# Side-chain replacements in a minibinder against a DUF7718 protein

The site on this bacterial DUF7718 domain-containing protein poses a mixed chemical problem. Its strands display aromatic and aliphatic side chains among lysines, and the adjoining loops and helix carry both acids and bases. A binder has to cover the nonpolar surface while leaving the charged groups access to water or to polar partners.

Target sequence: MKRKEFFKILDREGFDRLRVRLEIDKGELINIIVQYESLIDNKWTAIIRYDIEHGFFHRDMITPKGEKIKTPIDISDLNSATIYAEQDIKDKWEYYKQRYLKELKR

Starting minibinder, 77 residues: QPLTHANLVAKAERIRKRLEALARKRPGSQRVAGVLELHLITQKVHNESDDHSEFILNKFNDAFDLAEAWVTAAEAQ

Modelled complex:
Amino acid sequence: MKRKEFFKILDREGFDRLRVRLEIDKGELINIIVQYESLIDNKWTAIIRYDIEHGFFHRDMITPKGEKIKTPIDISDLNSATIYAEQDIKDKWEYYKQRYLKELKR
Amino acid sequence: QPLTHANLVAKAERIRKRLEALARKRPGSQRVAGVLELHLITQKVHNESDDHSEFILNKFNDAFDLAEAWVTAAEAQ
Repeated sequence: MKRKEFFKILDREGFDRLRVRLEIDKGELINIIVQYESLIDNKWTAIIRYDIEHGFFHRDMITPKGEKIKTPIDISDLNSATIYAEQDIKDKWEYYKQRYLKELKR
Repeated sequence: QPLTHANLVAKAERIRKRLEALARKRPGSQRVAGVLELHLITQKVHNESDDHSEFILNKFNDAFDLAEAWVTAAEAQ
């Protein structure tokens, strides 16, 4: 089993990134994490996390208090799940960030 | 250019050199330093990978394309 973890830059300022972790066995994905992180108060902060923990592919929206709003996503193929998760974050990271920041101010 | 491990090694190295040149021009920039750090992590993981499937290579190429776009925009400033 082989594990790769790397980053993709999302913004011109360099404060918003995608973390990708892939676990591969015999040429097949067996686990994935796709996570949106933002640099908030000088700390890299997870805001959105896609993974297959608990036996199903889902999105966690993470609140400033550490609560997770879990949404199952009906995709069983891990290659397709990775593509979906990356595209969702690329399309919506600004929305997710603003929602997080609004809750942080409360 | 064909999507191969060797071509991505070369692409990542060209991006690293451009980021290092920006870091020398802007030695106090935490943005440039941070982007360079992320690129170095991704470059190391790619270069050391023995999984050269098209799916995996596409994932690294996407990361390098995003870093290249960032450095291109930063160089124009």

All interfaces were generated computationally, and the effects on binding were predicted from them rather than measured. The binder met the target through its second and third helices and the loop between them. Each step was made on the working design, the best one up to that point, and compared with it.

## Step 1: R31->H and W70->Q

Together, R31->H and W70->Q were predicted to weaken binding greatly. Binder R31 had lain against target E13 and F15, forming a salt bridge with E13, while binder W70 had covered target I9 and R12 and hydrogen-bonded to the R12 backbone. The variant could not be placed reliably. Shorter side chains may have lost their hold on this target loop, though the two effects were not separated. Neither replacement was kept.

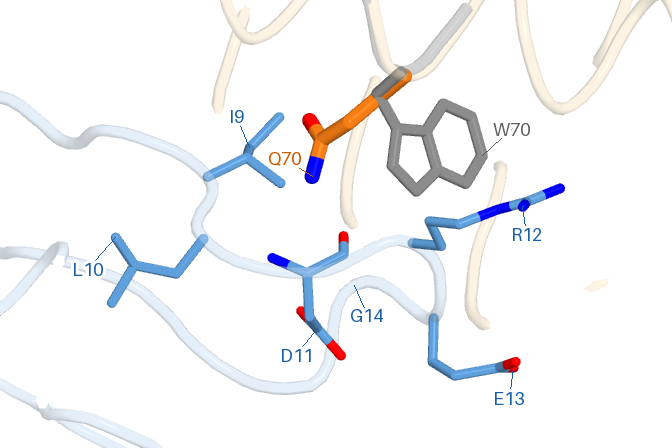
W70->Q overlaid on the earlier pose near target I9, R12 and E13, with the old side chain gray, the new one orange and target residues blue. In every panel, a dashed line is a polar contact in that particular model; some don't hold up in repeat predictions, and the text doesn't count them.

## Step 2: T42->W and F60->V

Computed binding fell sharply with T42->W and F60->V, and both were discarded. Binder T42 had touched target F6 and hydrogen-bonded to the F7 backbone; binder F60 had rested on target K4 and F6. No dependable binding geometry emerged. Tryptophan could have crowded the strand, valine could have left a gap, or both.

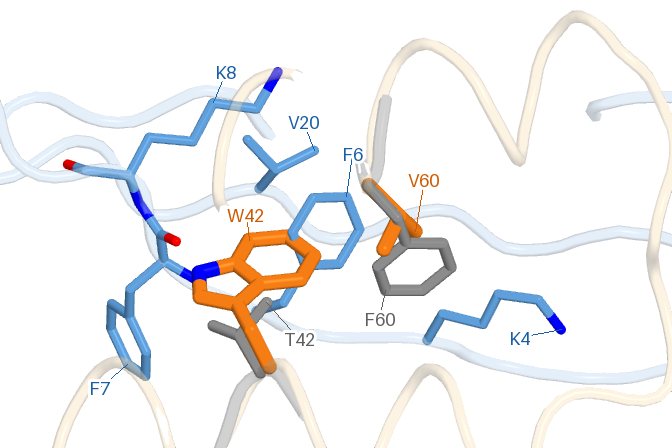
T42->W and F60->V overlaid on the earlier pose beside target K4, F6 and F7.

## Step 3: L66->F

The predicted effect of L66->F was strongly negative. Binder L66 had leaned on target K8, whose methylene chain offers a nonpolar surface. A larger, rigid ring may have fitted poorly there, but the variant's position was too uncertain to tell. Leucine stayed.

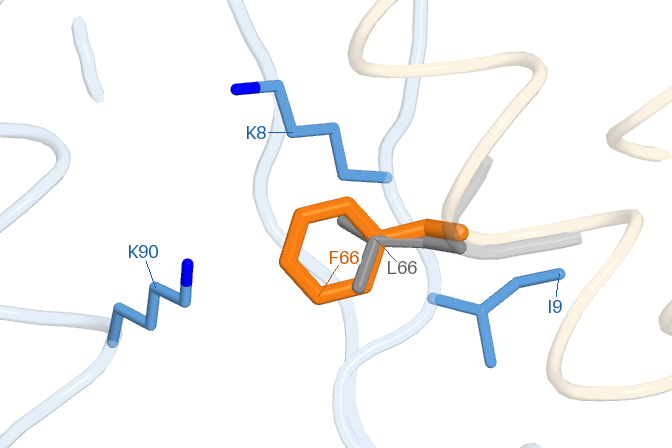
L66->F with target K8, I9 and K90.

## Step 4: L38->A and I56->M

Combining L38->A with I56->M gave a better predicted binder, which became the working design. Binder L38 had touched target F7 and R17, whereas alanine met only F7. At binder position 56, methionine kept the contact with target K4 and reached L22 in place of I24. Elsewhere, binder S49 lost its hydrogen bond to target K4, and binder F55 and F60 drew away from target T82 and K4, respectively.

These losses did not explain the gain. Alanine may have eased the helix against the strand, or flexible methionine may have fitted the nonpolar patch better; neither could be credited alone.

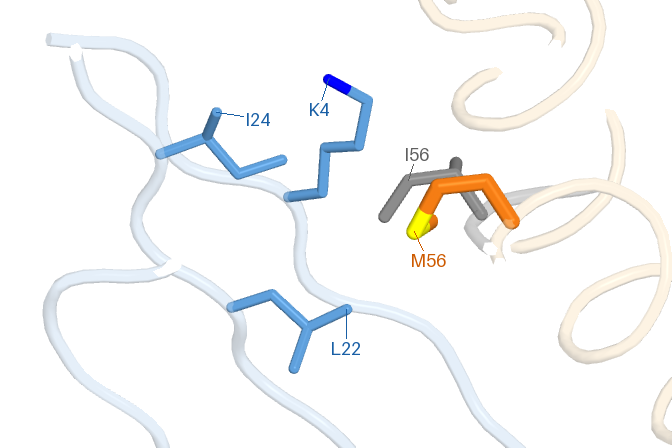
I56->M among target K4, L22 and I24.

## Step 5: I41->E

I41->E was predicted to be very harmful and was dropped. Glutamate still lay against target F7, as isoleucine had. Binder Q30 gained a hydrogen bond to target N42, but the backbone of binder K59 lost its bond to target K8. The likely cost was a carboxylate partly shielded from water beside a nonpolar ring.

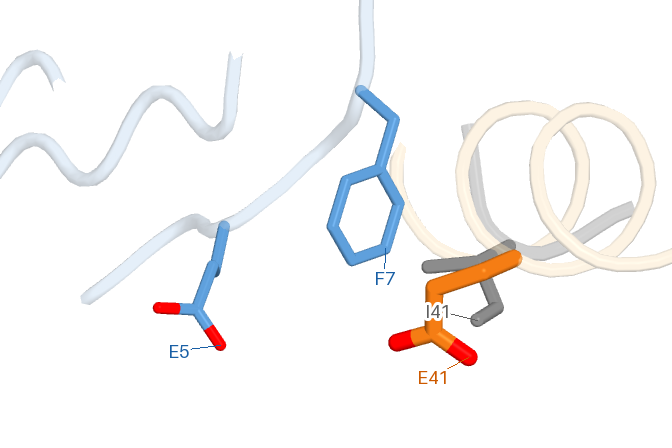
I41->E beside target E5 and F7.

## Step 6: A38->W and D50->W

With A38->W and D50->W, the design became a much poorer predicted binder, so neither was retained. Binder A38 had sat against target F7, and D50 in the binder loop had formed a salt bridge with target K2. The new contacts could not be established. Bulk at position 38 and loss of the charge pair were both plausible causes.

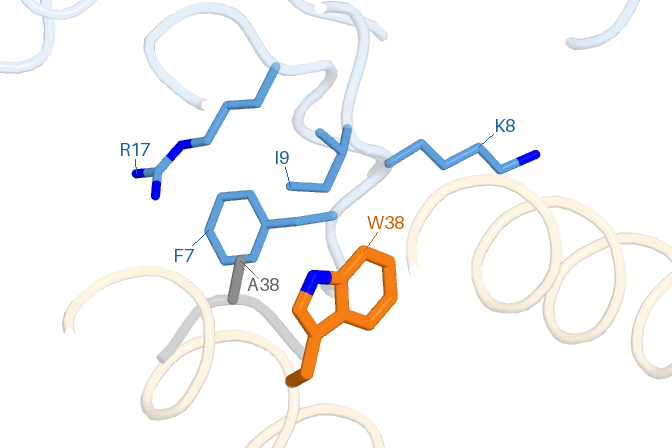
A38->W overlaid on the earlier pose near target F7, I9 and R17.

## Step 7: A63->G

A63->G sent computed binding steeply down, and alanine was kept. Its methyl group had nestled against target K8, which glycine only grazed. Glycine also favors helices less, so the replacement probably cost both packing and stability in the binder's third helix.

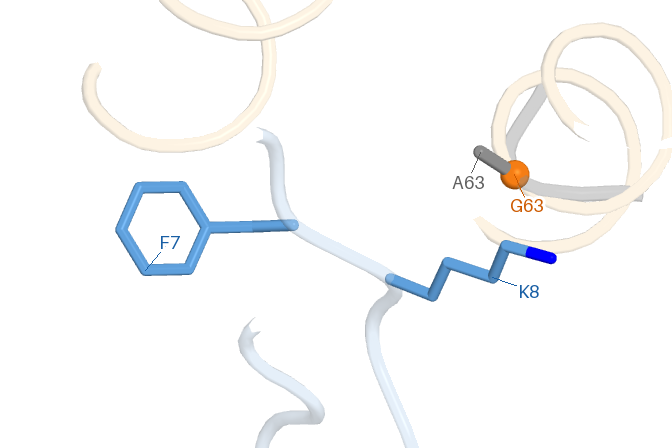
A63->G next to target F7 and K8.

## Step 8: A38->W

On its own, A38->W was predicted to weaken binding severely and was rejected. Where alanine had fitted against target F7, tryptophan left no trustworthy arrangement of the complex, suggesting too little room for an indole. This replacement could have accounted for step 6, leaving the effect of D50->W unknown.

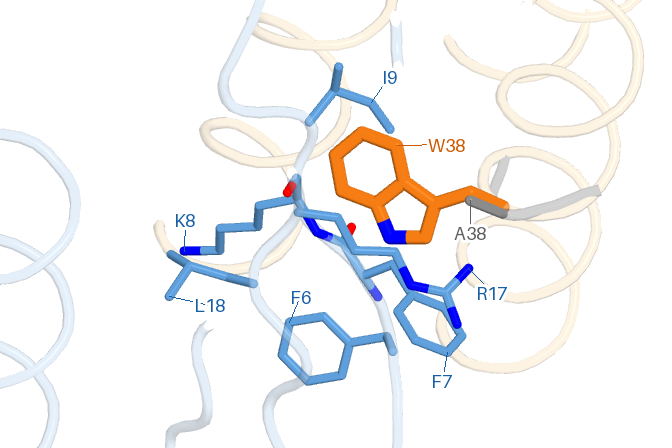
A38->W superimposed on the earlier pose among target F6, F7, I9, R17 and L18.

## Step 9: G34->N

Computed binding went up with G34->N, which entered the working design. Glycine had made no lasting target contact. Asparagine hydrogen-bonded to the backbone of target G14 and lay against target W44. Nearby, binder R31 gained a hydrogen bond to the target R12 backbone while losing contact with F15. The amide apparently extended the interface by giving a backbone group in the target loop a partner.

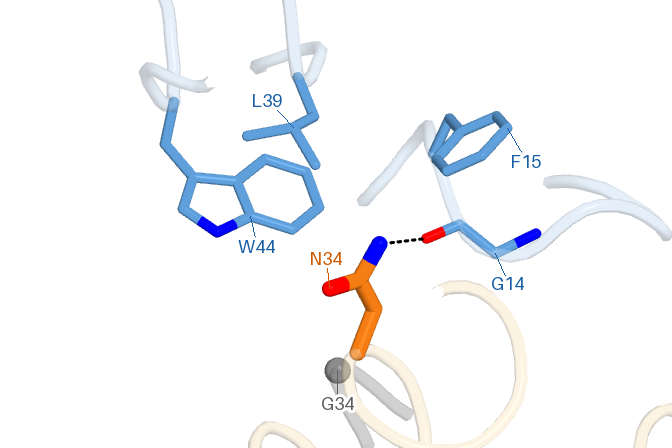
G34->N with target G14, F15, L39 and W44.

## Step 10: A63->Y

A63->Y had a large negative predicted effect and was set aside. Alanine had packed against target K8, but the tyrosine variant could not be positioned with confidence. Taken with the glycine result, this suggested a snug space that suited a methyl group and could not take a ring.

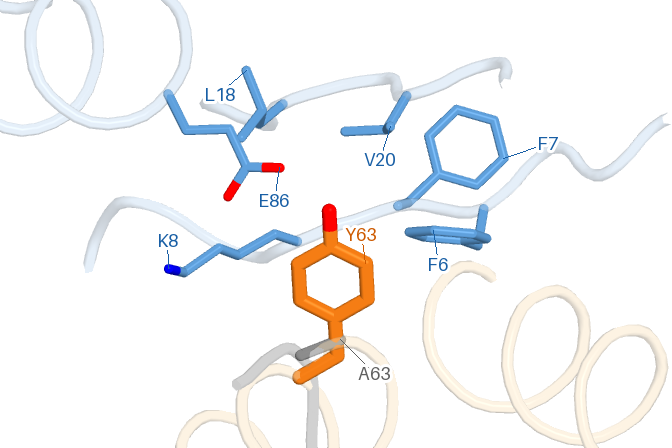
A63->Y near target F6, K8, V20 and E86.

## Step 11: K59->Q

K59->Q was predicted to strengthen binding and was carried forward. The binder lysine had formed a salt bridge with target E86, but had also held its positive charge near target K8. Glutamine hydrogen-bonded to both, preserving the packing on target F6 and the bond from its own backbone to K8. Binder F55 also regained contact with target T82. A neutral amide probably suited this spot between opposite charges because it could engage each without repelling either.

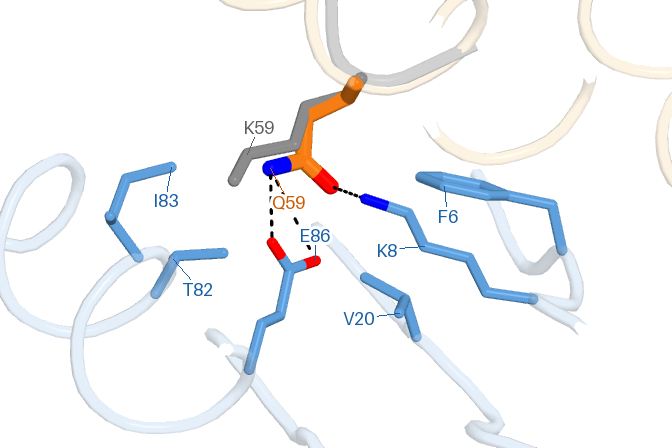
K59->Q among target F6, K8, T82 and E86.

## Step 12: D62->E

D62->E left computed binding essentially unchanged, so the working design kept aspartate. Both acids rested on target K8, formed salt bridges with target K8 and K90, and sat near the like charge of target E86. The flexible lysines presumably accommodated either length.

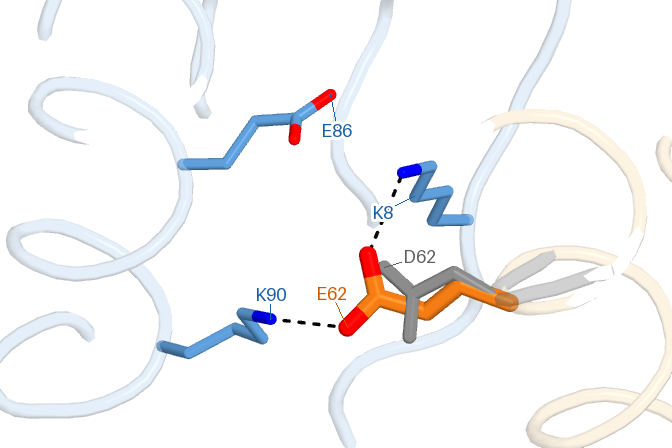
D62->E with target K8, E86 and K90.

## Step 13: W70->F

W70->F was predicted to be harmless, though no improvement, and tryptophan stayed. Phenylalanine maintained contact with target R12 but gave up the packing on target I9 and the hydrogen bond to the R12 backbone. Those interactions therefore seemed dispensable when an aromatic ring remained against the arginine.

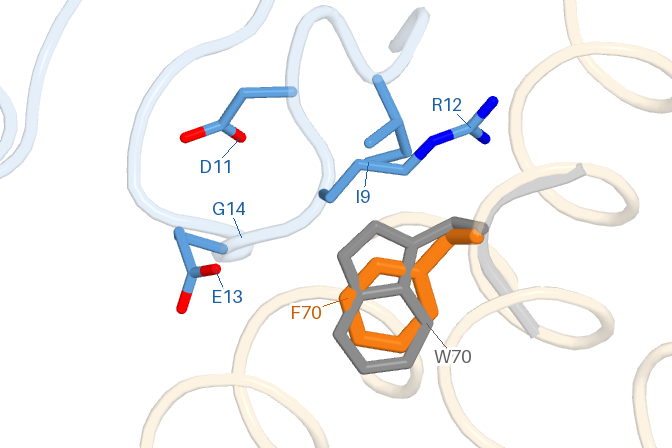
W70->F beside target I9, R12 and E13.

## Step 14: Q59->F

Q59->F produced a far poorer predicted binder and was not adopted. The ring retained contact with target F6 and spread across target K8, V20, L22, T82 and E86, while binder V45 also reached F6. The backbone hydrogen bond to K8 survived, but glutamine's side-chain bonds to K8 and E86 were gone. Covering those charges without a polar partner probably cost more than the added packing returned.

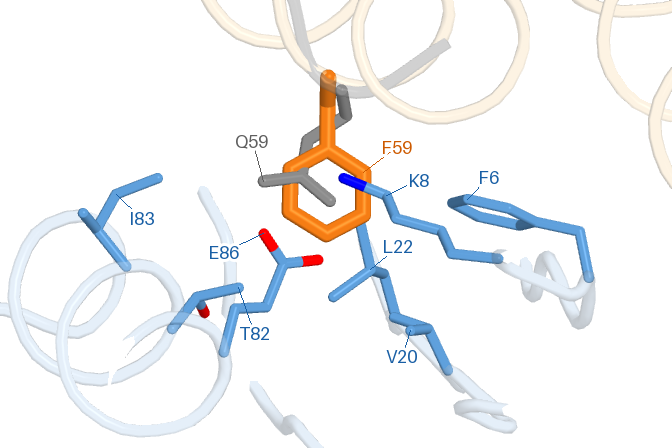
Q59->F among target F6, K8, V20, L22, T82 and E86.

## Step 15: V45->H

The predicted effect of V45->H was about neutral, and valine remained. Like valine, histidine touched target K4; it also lay against target E5 and hydrogen-bonded to its backbone, and binder D51 picked up target I24. The extra contacts brought no evident benefit, perhaps because removing water from histidine offset them.

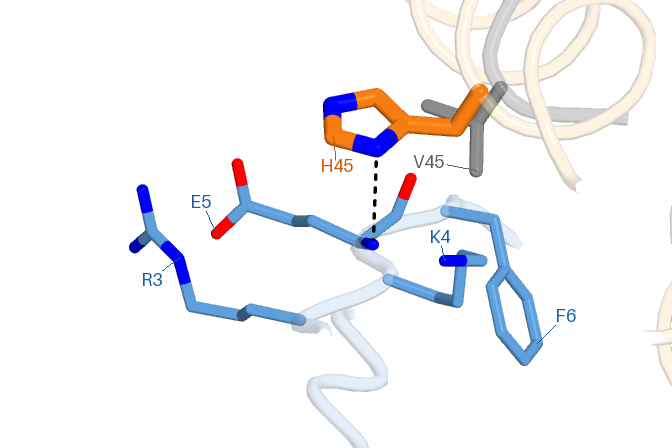
V45->H alongside target R3, K4, E5 and F6.

## Step 16: I41->V

Computed binding held roughly level with I41->V, and isoleucine was retained. Both side chains sat against target F7. Set beside the glutamate result, this suggested that nonpolar character mattered more here than exact size.

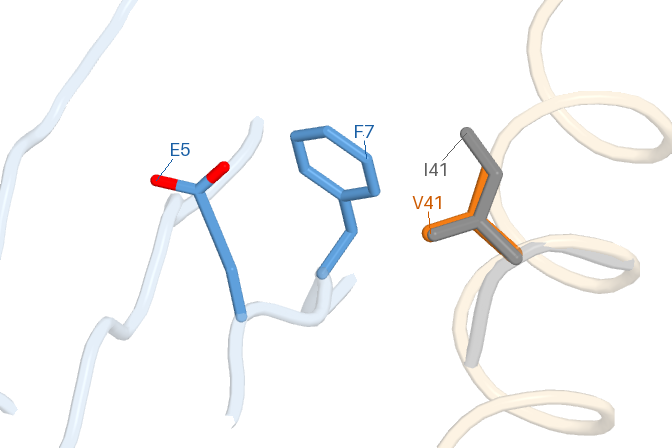
I41->V beside target E5 and F7.

## The resulting design

The best design came from step 11 and carried G34->N, L38->A, I56->M and K59->Q. It was a far better predicted binder than the start, and its interface was modelled with confidence.

Final sequence: QPLTHANLVAKAERIRKRLEALARKRPGSQRVANVLEAHLITQKVHNESDDHSEFMLNQFNDAFDLAEAWVTAAEAQ

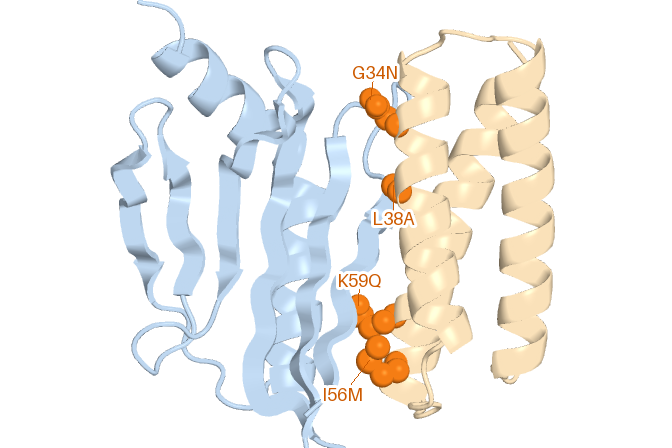
The final complex, with the target pale blue, the binder pale orange and side chains that differ from the start as orange spheres.

## What this target wants from a binder

The predictions favored closely fitted packing along the target strand from K4 to I9. Target F7 was covered by a small residue at binder position 38 and by isoleucine or valine at 41, while target K8 suited alanine at binder position 63 and leucine at 66. Binder F55, M56 and F60 supplied further nonpolar contact, T42 bonded to the strand backbone, and D50 paired with target K2, although none of these was tested alone.

Around that core, the predictions favored matched polar groups on the binder: asparagine at 34 for the target G14 backbone, glutamine at 59 between target K8 and E86, and either acid at 62 for target K8 and K90. The target loop at R12 and E13 was held by binder R31 and an aromatic residue at 70, either tryptophan or phenylalanine.

They disfavored large rings at binder positions 38, 59, 63 and 66, glycine at 63 and a negative charge at 41, as well as the paired replacements tried at 31 and 70 and at 42 and 60. Matching size and polarity was a better guide to computed binding than adding contacts.